Our starting design was an antibody Fv that sat against a DUF4176 domain-containing protein from Enorma, with VH along a helix and VL reaching across to a neighbouring strand.

The target: MVKIDAWLPVGSVVHIEGDDGLVAVTGYMQQDAGSGRLWDYVGVPYPMGWQGPGKDVMFDRESVDCLYYVGMQDEDSVRMLDMLTATEPAYYQAKYETRTELGLPVDDVKARLAACKARRS

The starting design: VH: EVQLVQSGAEVKKPGESLKISCKGSGYTFTDHWIGWVRQMPGKGLEWMGIIHPKHSLIRYSPSFQGQVTISADKSITTAYLQWSSLKASDTAMYYCARIDRGLFYAFDYWGQGTLVTVSS VL: DIVMTQTPLSSPVTLGQPASISCRSSQSLELFNIPGSLSWLQQRPGQPPRLLIYKVSNRFSGVPDRFSGSGAGTDFTLKISRVEAEDVGVYYCMQSLFNIYTFGGGTKVEIK

In silico complex, binder last:
Amino acid sequence: MVKIDAWLPVGSVVHIEGDDGLVAVTGYMQQDAGSGRLWDYVGVPYPMGWQGPGKDVMFDRESVDCLYYVGMQDEDSVRMLDMLTATEPAYYQAKYETRTELGLPVDDVKARLAACKARRS
Amino acid sequence: EVQLVQSGAEVKKPGESLKISCKGSGYTFTDHWIGWVRQMPGKGLEWMGIIHPKHSLIRYSPSFQGQVTISADKSITTAYLQWSSLKASDTAMYYCARIDRGLFYAFDYWGQGTLVTVSS
Amino acid sequence: DIVMTQTPLSSPVTLGQPASISCRSSQSLELFNIPGSLSWLQQRPGQPPRLLIYKVSNRFSGVPDRFSGSGAGTDFTLKISRVEAEDVGVYYCMQSLFNIYTFGGGTKVEIK
């Protein structure tokens, strides 16, 4: 049981709670066009890759229950992950508000917001 | 039909308190954010803050944080904007507006405005 | 904070001719995979604002098709294909990224 508290680089391969297969991380902070929900990651099925519109997988950091591969890490990757971390206070505040409005569970987002406040103190 | 009806015009002196209201009807009040917008005489629009009445979630613009209080009473479908101590520079038109998630948080319906005049 | 800059400040237009209003943001309104929400409002003289366009290019209910929005990133445009007398007023762009709201300074459209 692995708790992954850091943002994963693009190209990381994970298993998501309740999913039959593996997912390769392709992006971050995805808004669903239909519902307006905010998702921490977007990815594609591993090993098939991109299969066209509607086949991508949106998921949250808390849903990752196993890490199979950590993507490439270089200076550019570190800068991207730093940008994500810097964006967290605004992102998780908006995510909390959107989930609250939609009647979705908010415990994980509240924990993320609390962690953001602790880092700023 | 969606309507936002604001309280009437106010004439006040510096240092006085004031609470203005925005009553929503024709929709489920607790399903939408309400925003407050200031328009100083002859000037553009300024966002003051937003509230979600269901959980009393409140966001203030940095320019207005600590300057005003936003609140709501969901039992009477009413949002409020209030000052503890008015200044002459608070003279402006104040609008409330409904925010709709399905329109990507646009201000879809607006109140008629409340003119607040603060003079010595 | 994101600053929204509108041009022109004033747009005198001959009746029946087109008008074009530009809005520029100080940073991209599209962040990671979250598309920025840009809206256009109309404020007729003596009236409250009303919504014209949401999410860059979608007309709100009851808005005539002579109004259209376009743009991406930092550059956005509202067009009125044939200006009518009722189109006189001030037009504002607005962004709403992460529930933070910023208005442009406004563009006055008037008939010359």

Every structure and every effect on binding here was computed, with nothing measured. Numbering runs sequentially along each chain, and binder residues are labelled VH or VL.

The VH loops gathered around two target glutamates, E97 and E101. VL laid hydrophobic side chains against the target's M29 and its helical stretch from M80 to A94, and hydrogen-bonded to its backbone around Y28 to Q31.

The first mutant was VH W33R + VH Y105H + VL P35D. The tryptophan had rested on target E97, the tyrosine had hydrogen-bonded to E101, and the proline had grazed Q31. Introducing these replacements was predicted to lower binding. No reliable pose emerged, but extra positive charge near the glutamates apparently could not make up for what was removed.

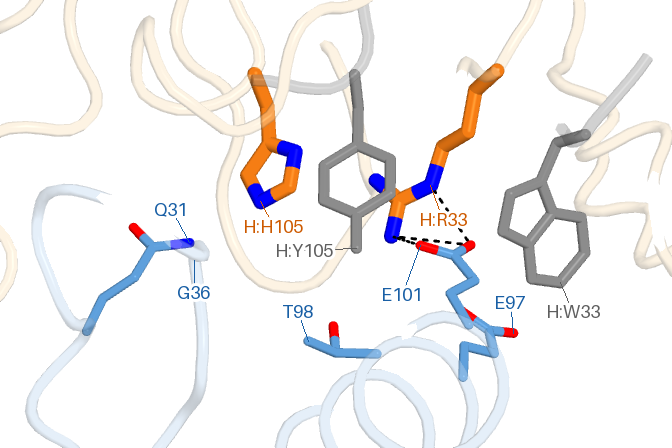
VH W33R and VH Y105H are shown near target E97, T98 and E101, with old side chains gray, new ones orange and target residues blue. In every panel, a dashed line is a polar contact in that particular model; some don't hold up in repeat predictions, and the text doesn't count them.

Next came VH D31N + VL F32Y + VL N33D. The aspartate had brushed target E101, the phenylalanine had nestled among M29, M80, M83, L84 and T87, and the asparagine had hydrogen-bonded along Y28 to Q31. Introduced into the starting design, the set produced a predicted loss in binding. Placement was uncertain; a hydroxyl in a greasy patch, or a negative charge beside backbone carbonyls, may have been costly.

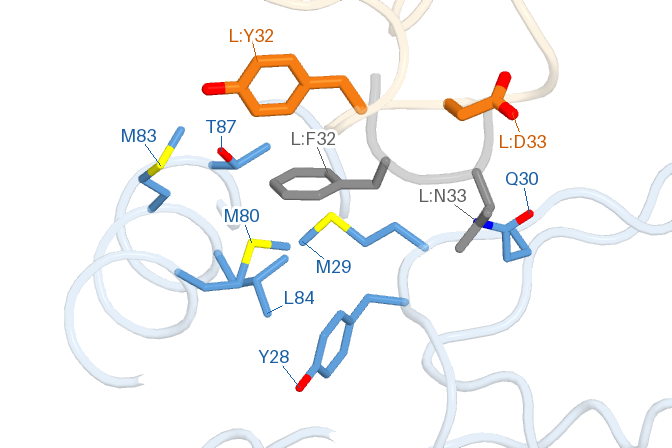
VL F32Y and VL N33D appear with target Y28, M29, Q30, M80 and L84.

VH L57V + VH R101K altered a leucine lying on target Y96, E97 and T100, and an arginine salt-bridged to target E101. In summary, the prediction was a large setback. The complex had no dependable geometry. Both replacements were conservative, but valine has less reach, and lysine lacks arginine's broad hydrogen-bonding head, so either could have mattered.

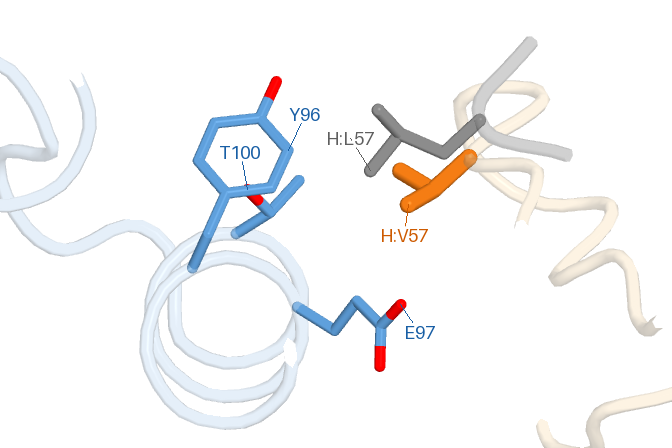
VH L57V faces target Y96, E97 and T100.

VH L57K + VL N33T + VL N99K changed that same leucine, the asparagine along target Y28 to Q31, and another asparagine hydrogen-bonded to target E97. The predicted effect was much weaker binding. No clear pose formed. Lysines near an acidic helix perhaps could not substitute for fitted packing and hydrogen bonds.

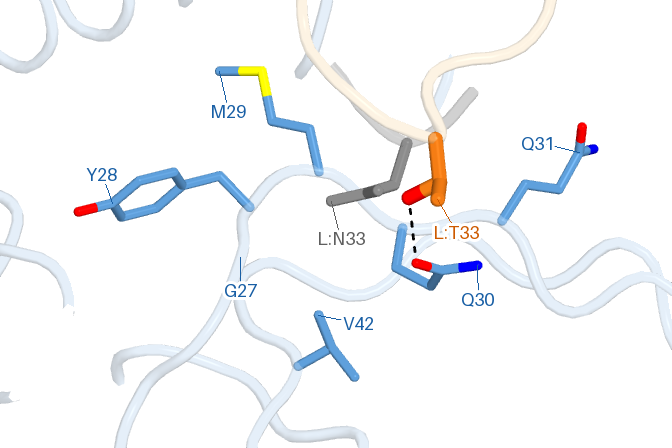
VL N33T lies beside target G27 to Q31 and V42.

In VH F104Q + VL F32K, the first phenylalanine had made no lasting contact, while the second had occupied the target's methionine-rich patch. Modelled with the target, this mutant seemed a far weaker binder. Its position was unresolved, though burying a lysine's charge among hydrophobic residues was a plausible cause.

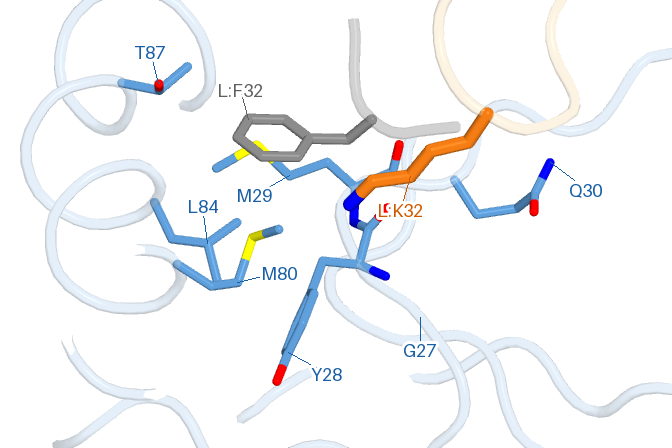
VL F32K is laid onto the earlier pose, among target M29, M80, L84 and T87.

VH R59Y + VH Y105W replaced an arginine that touched target Q93 and salt-bridged to E97, and the tyrosine bonded to target E101. Introducing the pair was predicted to lower binding sharply. The new contacts could not be trusted, but each glutamate stood to lose a polar partner.

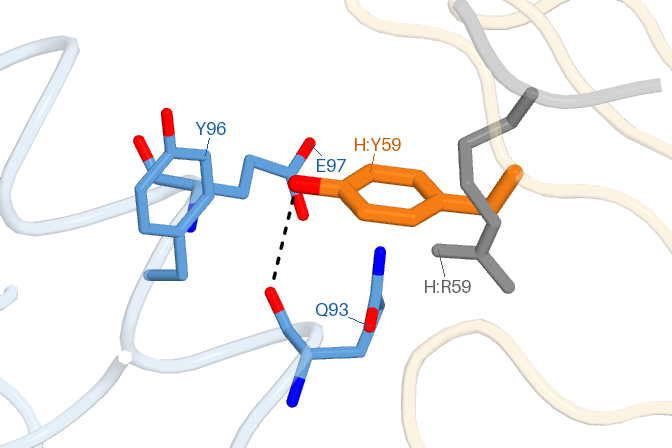
VH R59Y is drawn with target Q93, Y96 and E97.

VH L57I + VH R101L returned to the leucine on target Y96, E97 and T100 and the arginine paired with target E101. Introduced into the starting design, it produced a large computed loss in binding. No pose was convincing. Leucine cannot form a salt bridge, though isoleucine's different branching may also have contributed.

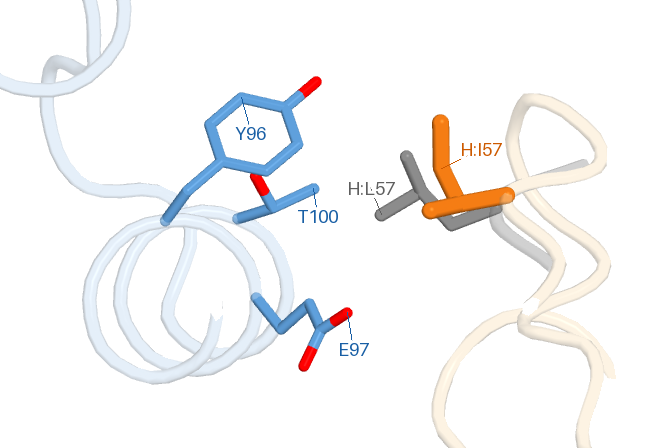
VH L57I is overlaid on the earlier pose by target Y96, E97 and T100.

VH F29D + VH R59K changed a phenylalanine without steady target contact and the arginine on target Q93 and E97. The computed verdict was an improvement. The lysine kept the salt bridge to E97 without the arginine's packing, VH H55 gained contact with target E101, and VH D31 came near that same like-charged residue. The loops may have settled differently, but neither replacement could be credited alone. This mutant became the current lead.

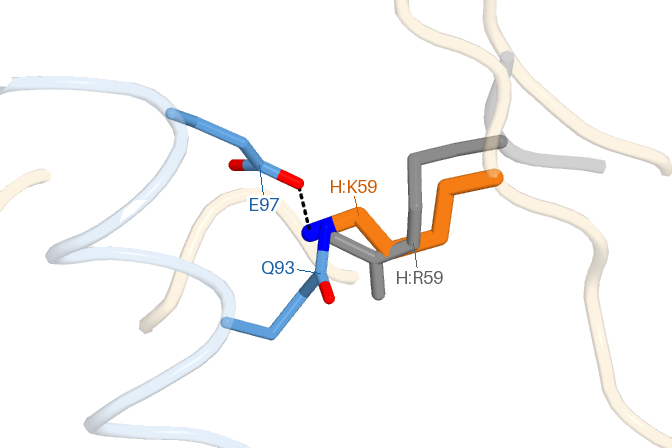
VH R59K sits next to target Q93 and E97.

On that background came VH W33I + VH R101K. The tryptophan had lain against target E97 and hydrogen-bonded to E101, the arginine's salt-bridge partner. The expected effect was far weaker binding. There was no credible pose; isoleucine lacks both the flat ring and its hydrogen-bond donor, and lysine may have been a poor stand-in for this arginine.

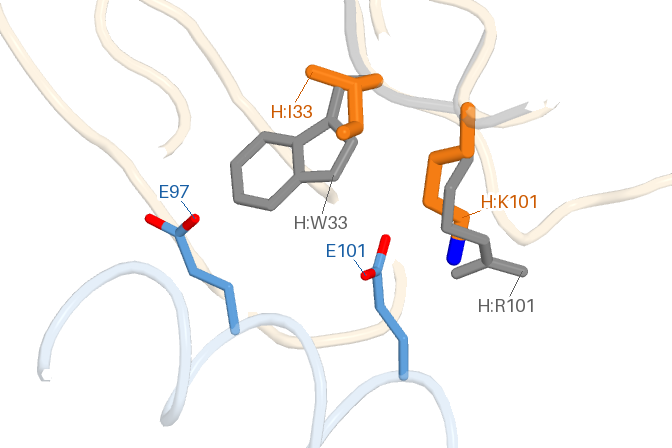
VH W33I and VH R101K are placed on the earlier pose, near target E97 and E101.

VH H52Y + VL F98N exchanged a histidine touching target E101 and a phenylalanine spanning target T87, A90, Y91 and A94. In the model, this mutant appeared a much weaker binder. It found no settled position, and a small polar asparagine would probably have covered that largely nonpolar surface poorly.

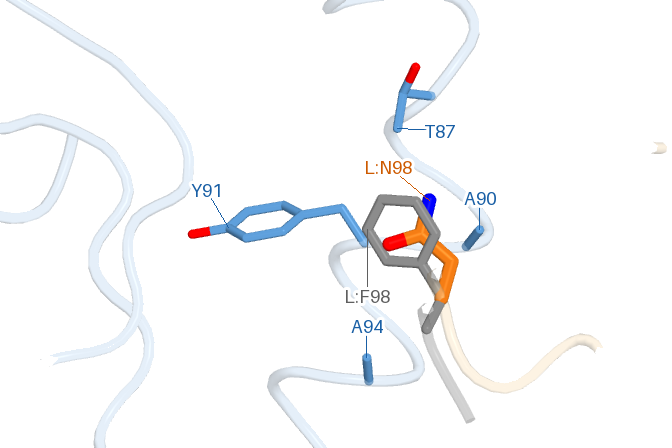
VL F98N is superimposed on the earlier pose with target T87, A90, Y91 and A94.

VH K59R + VH R101K + VL F32Y altered the salt-bridge partners of target E97 and E101, and the ring against target M29, M80 and L84. Introducing them was predicted to reduce binding greatly. The arrangement remained uncertain. Since the first replacement merely restored a starting residue, suspicion fell more on the other two, both seen in earlier losses.

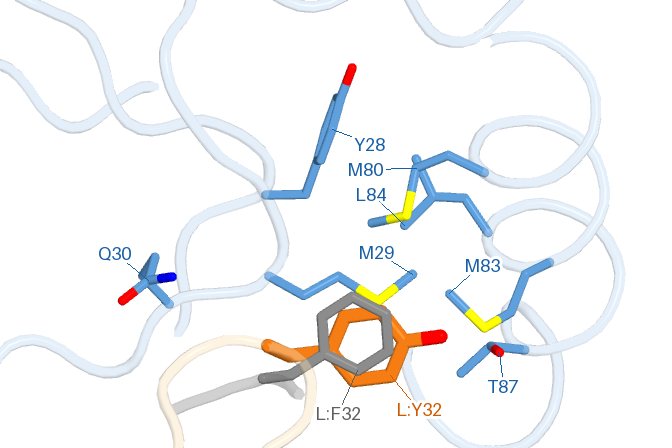
VL F32Y is set on the earlier pose amid target M29, M80, M83 and L84.

In VH H52Q + VL N33S, the histidine had leaned on target E101, while the asparagine had touched Q30 and paired backbones with Q31. Introduced into the current lead, these produced essentially no net change in predicted binding. Glutamine hydrogen-bonded to target E101, and serine bonded to Q30 while keeping the backbone link. Comparable polar contacts seemed to suffice, but the pair was not carried forward.

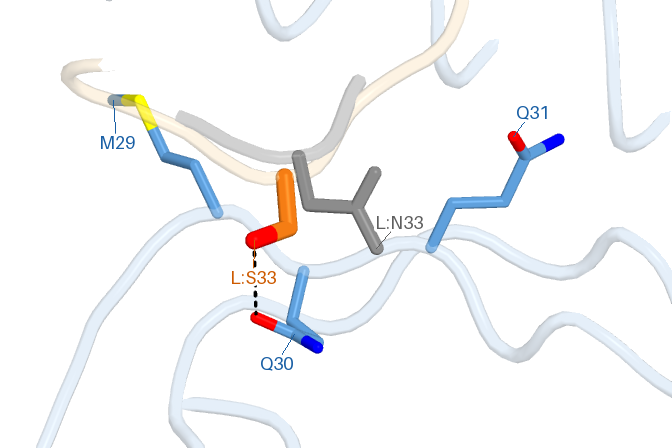
VL N33S is seen alongside target M29, Q30 and Q31.

VH R101Y + VL L31I + VL F32L changed the arginine bridging to target E101, a leucine on M83, and the phenylalanine on M29, M80 and L84. The prediction amounted to a major setback. With no trustworthy pose, the missing positive charge was one likely reason, and poorer filling of the hydrophobic patch another.

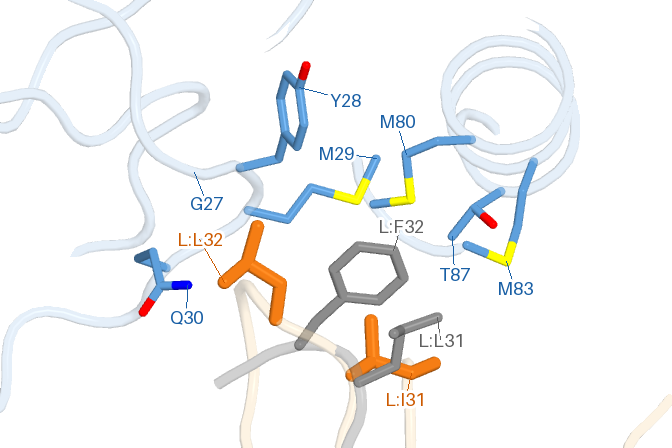
VL F32L and VL L31I are laid over the earlier pose near target M29, M80, M83 and T87.

VH H55F + VH K59R + VL P35E replaced a histidine on target T100 and E101, the lysine paired with E97, and a proline against Q31 and L38. The computed effect was much weaker binding. Phenylalanine kept the histidine's neighbours, arginine kept the bridge and added target Q93, and glutamate touched Q31 but not L38. The pose shifted, and VH L57 left target Y96. Lost packing may have contributed, though it hardly explained so large a drop.

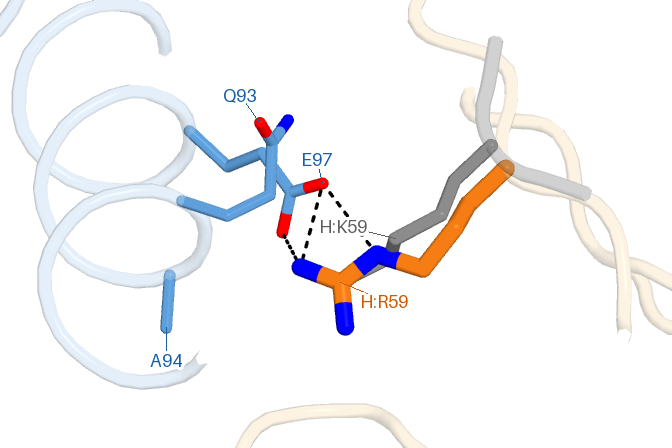
VH K59R appears beside target Q93, A94 and E97.

VH H32Y + VH K59R + VL E30V changed two residues with no persistent target contact, along with the lysine bridging to target E97. Modelled in the complex, this mutant seemed a stronger binder. Arginine held the bridge and pressed against target Q93 and E97. VL F32 regained target M83 and T87, VL N33 bonded to the Y28 backbone again, and VH D31 no longer crowded E101, although VL L31 lost target M83 and VL P35 lost Q31. Arginine had also featured in losses, so indirect effects of the other replacements may have mattered. All three entered the current lead.

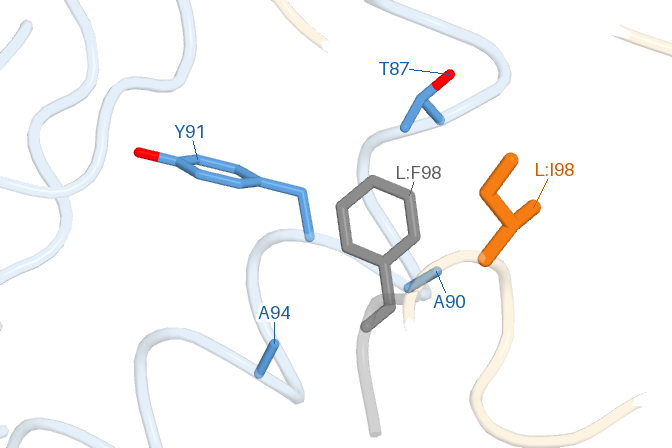
VL F98I is mapped onto the earlier pose by target T87, A90, Y91 and A94.



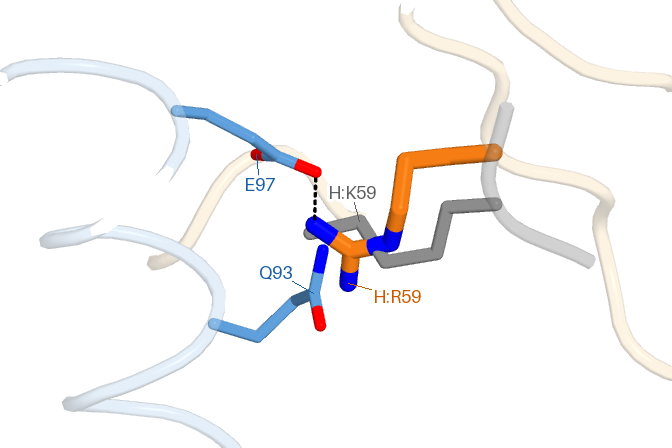
VH K59R is pictured with target Q93 and E97.

VH G102R + VL F98L replaced a glycine lacking stable contact and the phenylalanine over target T87, A90, Y91 and A94. Introducing the pair was predicted to raise binding. Leucine kept all those neighbours except T87, which VL L31 picked up. The new arginine found no steady partner, VH R59 kept its bridge to target E97 but lost packing there, and VH D31 again approached E101. A good leucine fit or longer-range attraction to the glutamates might have helped, and both replacements were kept.

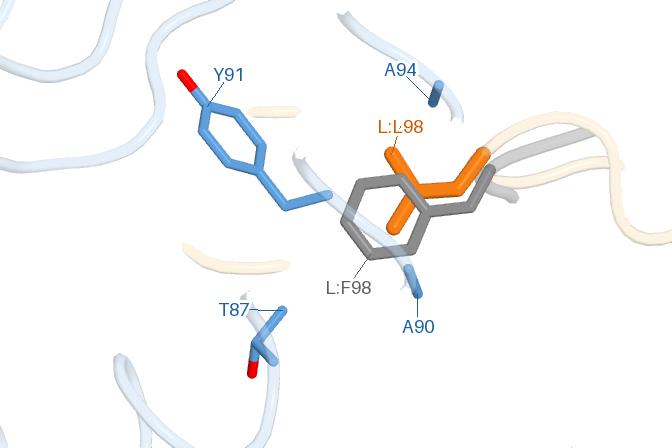
VL F98L lies against target T87, A90, Y91 and A94.

One mutant belongs earlier in this account, just before VH H32Y + VH K59R + VL E30V. VL N33D + VL F98I changed the asparagine on target Q30 and Q31 and the phenylalanine over target T87 to A94. Against the lead of that moment, it was modelled as a far weaker binder, with no reliable pose. The added charge or isoleucine's branching could have been responsible.

The best design overall carried VH F29D + VH H32Y + VH G102R + VL E30V + VL F98L. It was predicted to bind far better than the start, through a confidently modelled interface.

Its sequence: VH: EVQLVQSGAEVKKPGESLKISCKGSGYTDTDYWIGWVRQMPGKGLEWMGIIHPKHSLIRYSPSFQGQVTISADKSITTAYLQWSSLKASDTAMYYCARIDRRLFYAFDYWGQGTLVTVSS VL: DIVMTQTPLSSPVTLGQPASISCRSSQSLVLFNIPGSLSWLQQRPGQPPRLLIYKVSNRFSGVPDRFSGSGAGTDFTLKISRVEAEDVGVYYCMQSLLNIYTFGGGTKVEIK

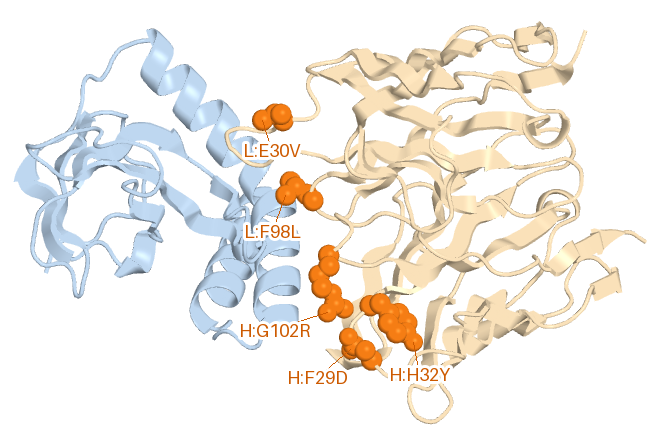
The whole final complex shows the target in pale blue and the binder in pale orange, with side chains that differ from the start as orange spheres.

So what did this target want? At target E97 and E101, the predictions favored positive charges and hydrogen-bond donors: arginine at VH 101, arginine or lysine at VH 59, and support from VH W33, VH Y105 and VL N99. Alongside, VH H55 and VH L57 covered the helix, and VH 52 accepted histidine or glutamine.

On the hydrophobic side, they favored phenylalanine at VL 32, with VL I34 nearby, and leucine or phenylalanine at VL 98. A small neutral polar residue at VL 33, asparagine or serine, preserved the backbone pairing. Mutants that put polarity at VL 32 or VL 98, placed aspartate at VL 33, or gave up VH R101 all fared worse. Those replacements always travelled with others, so they were the likeliest things to avoid rather than individually proven causes.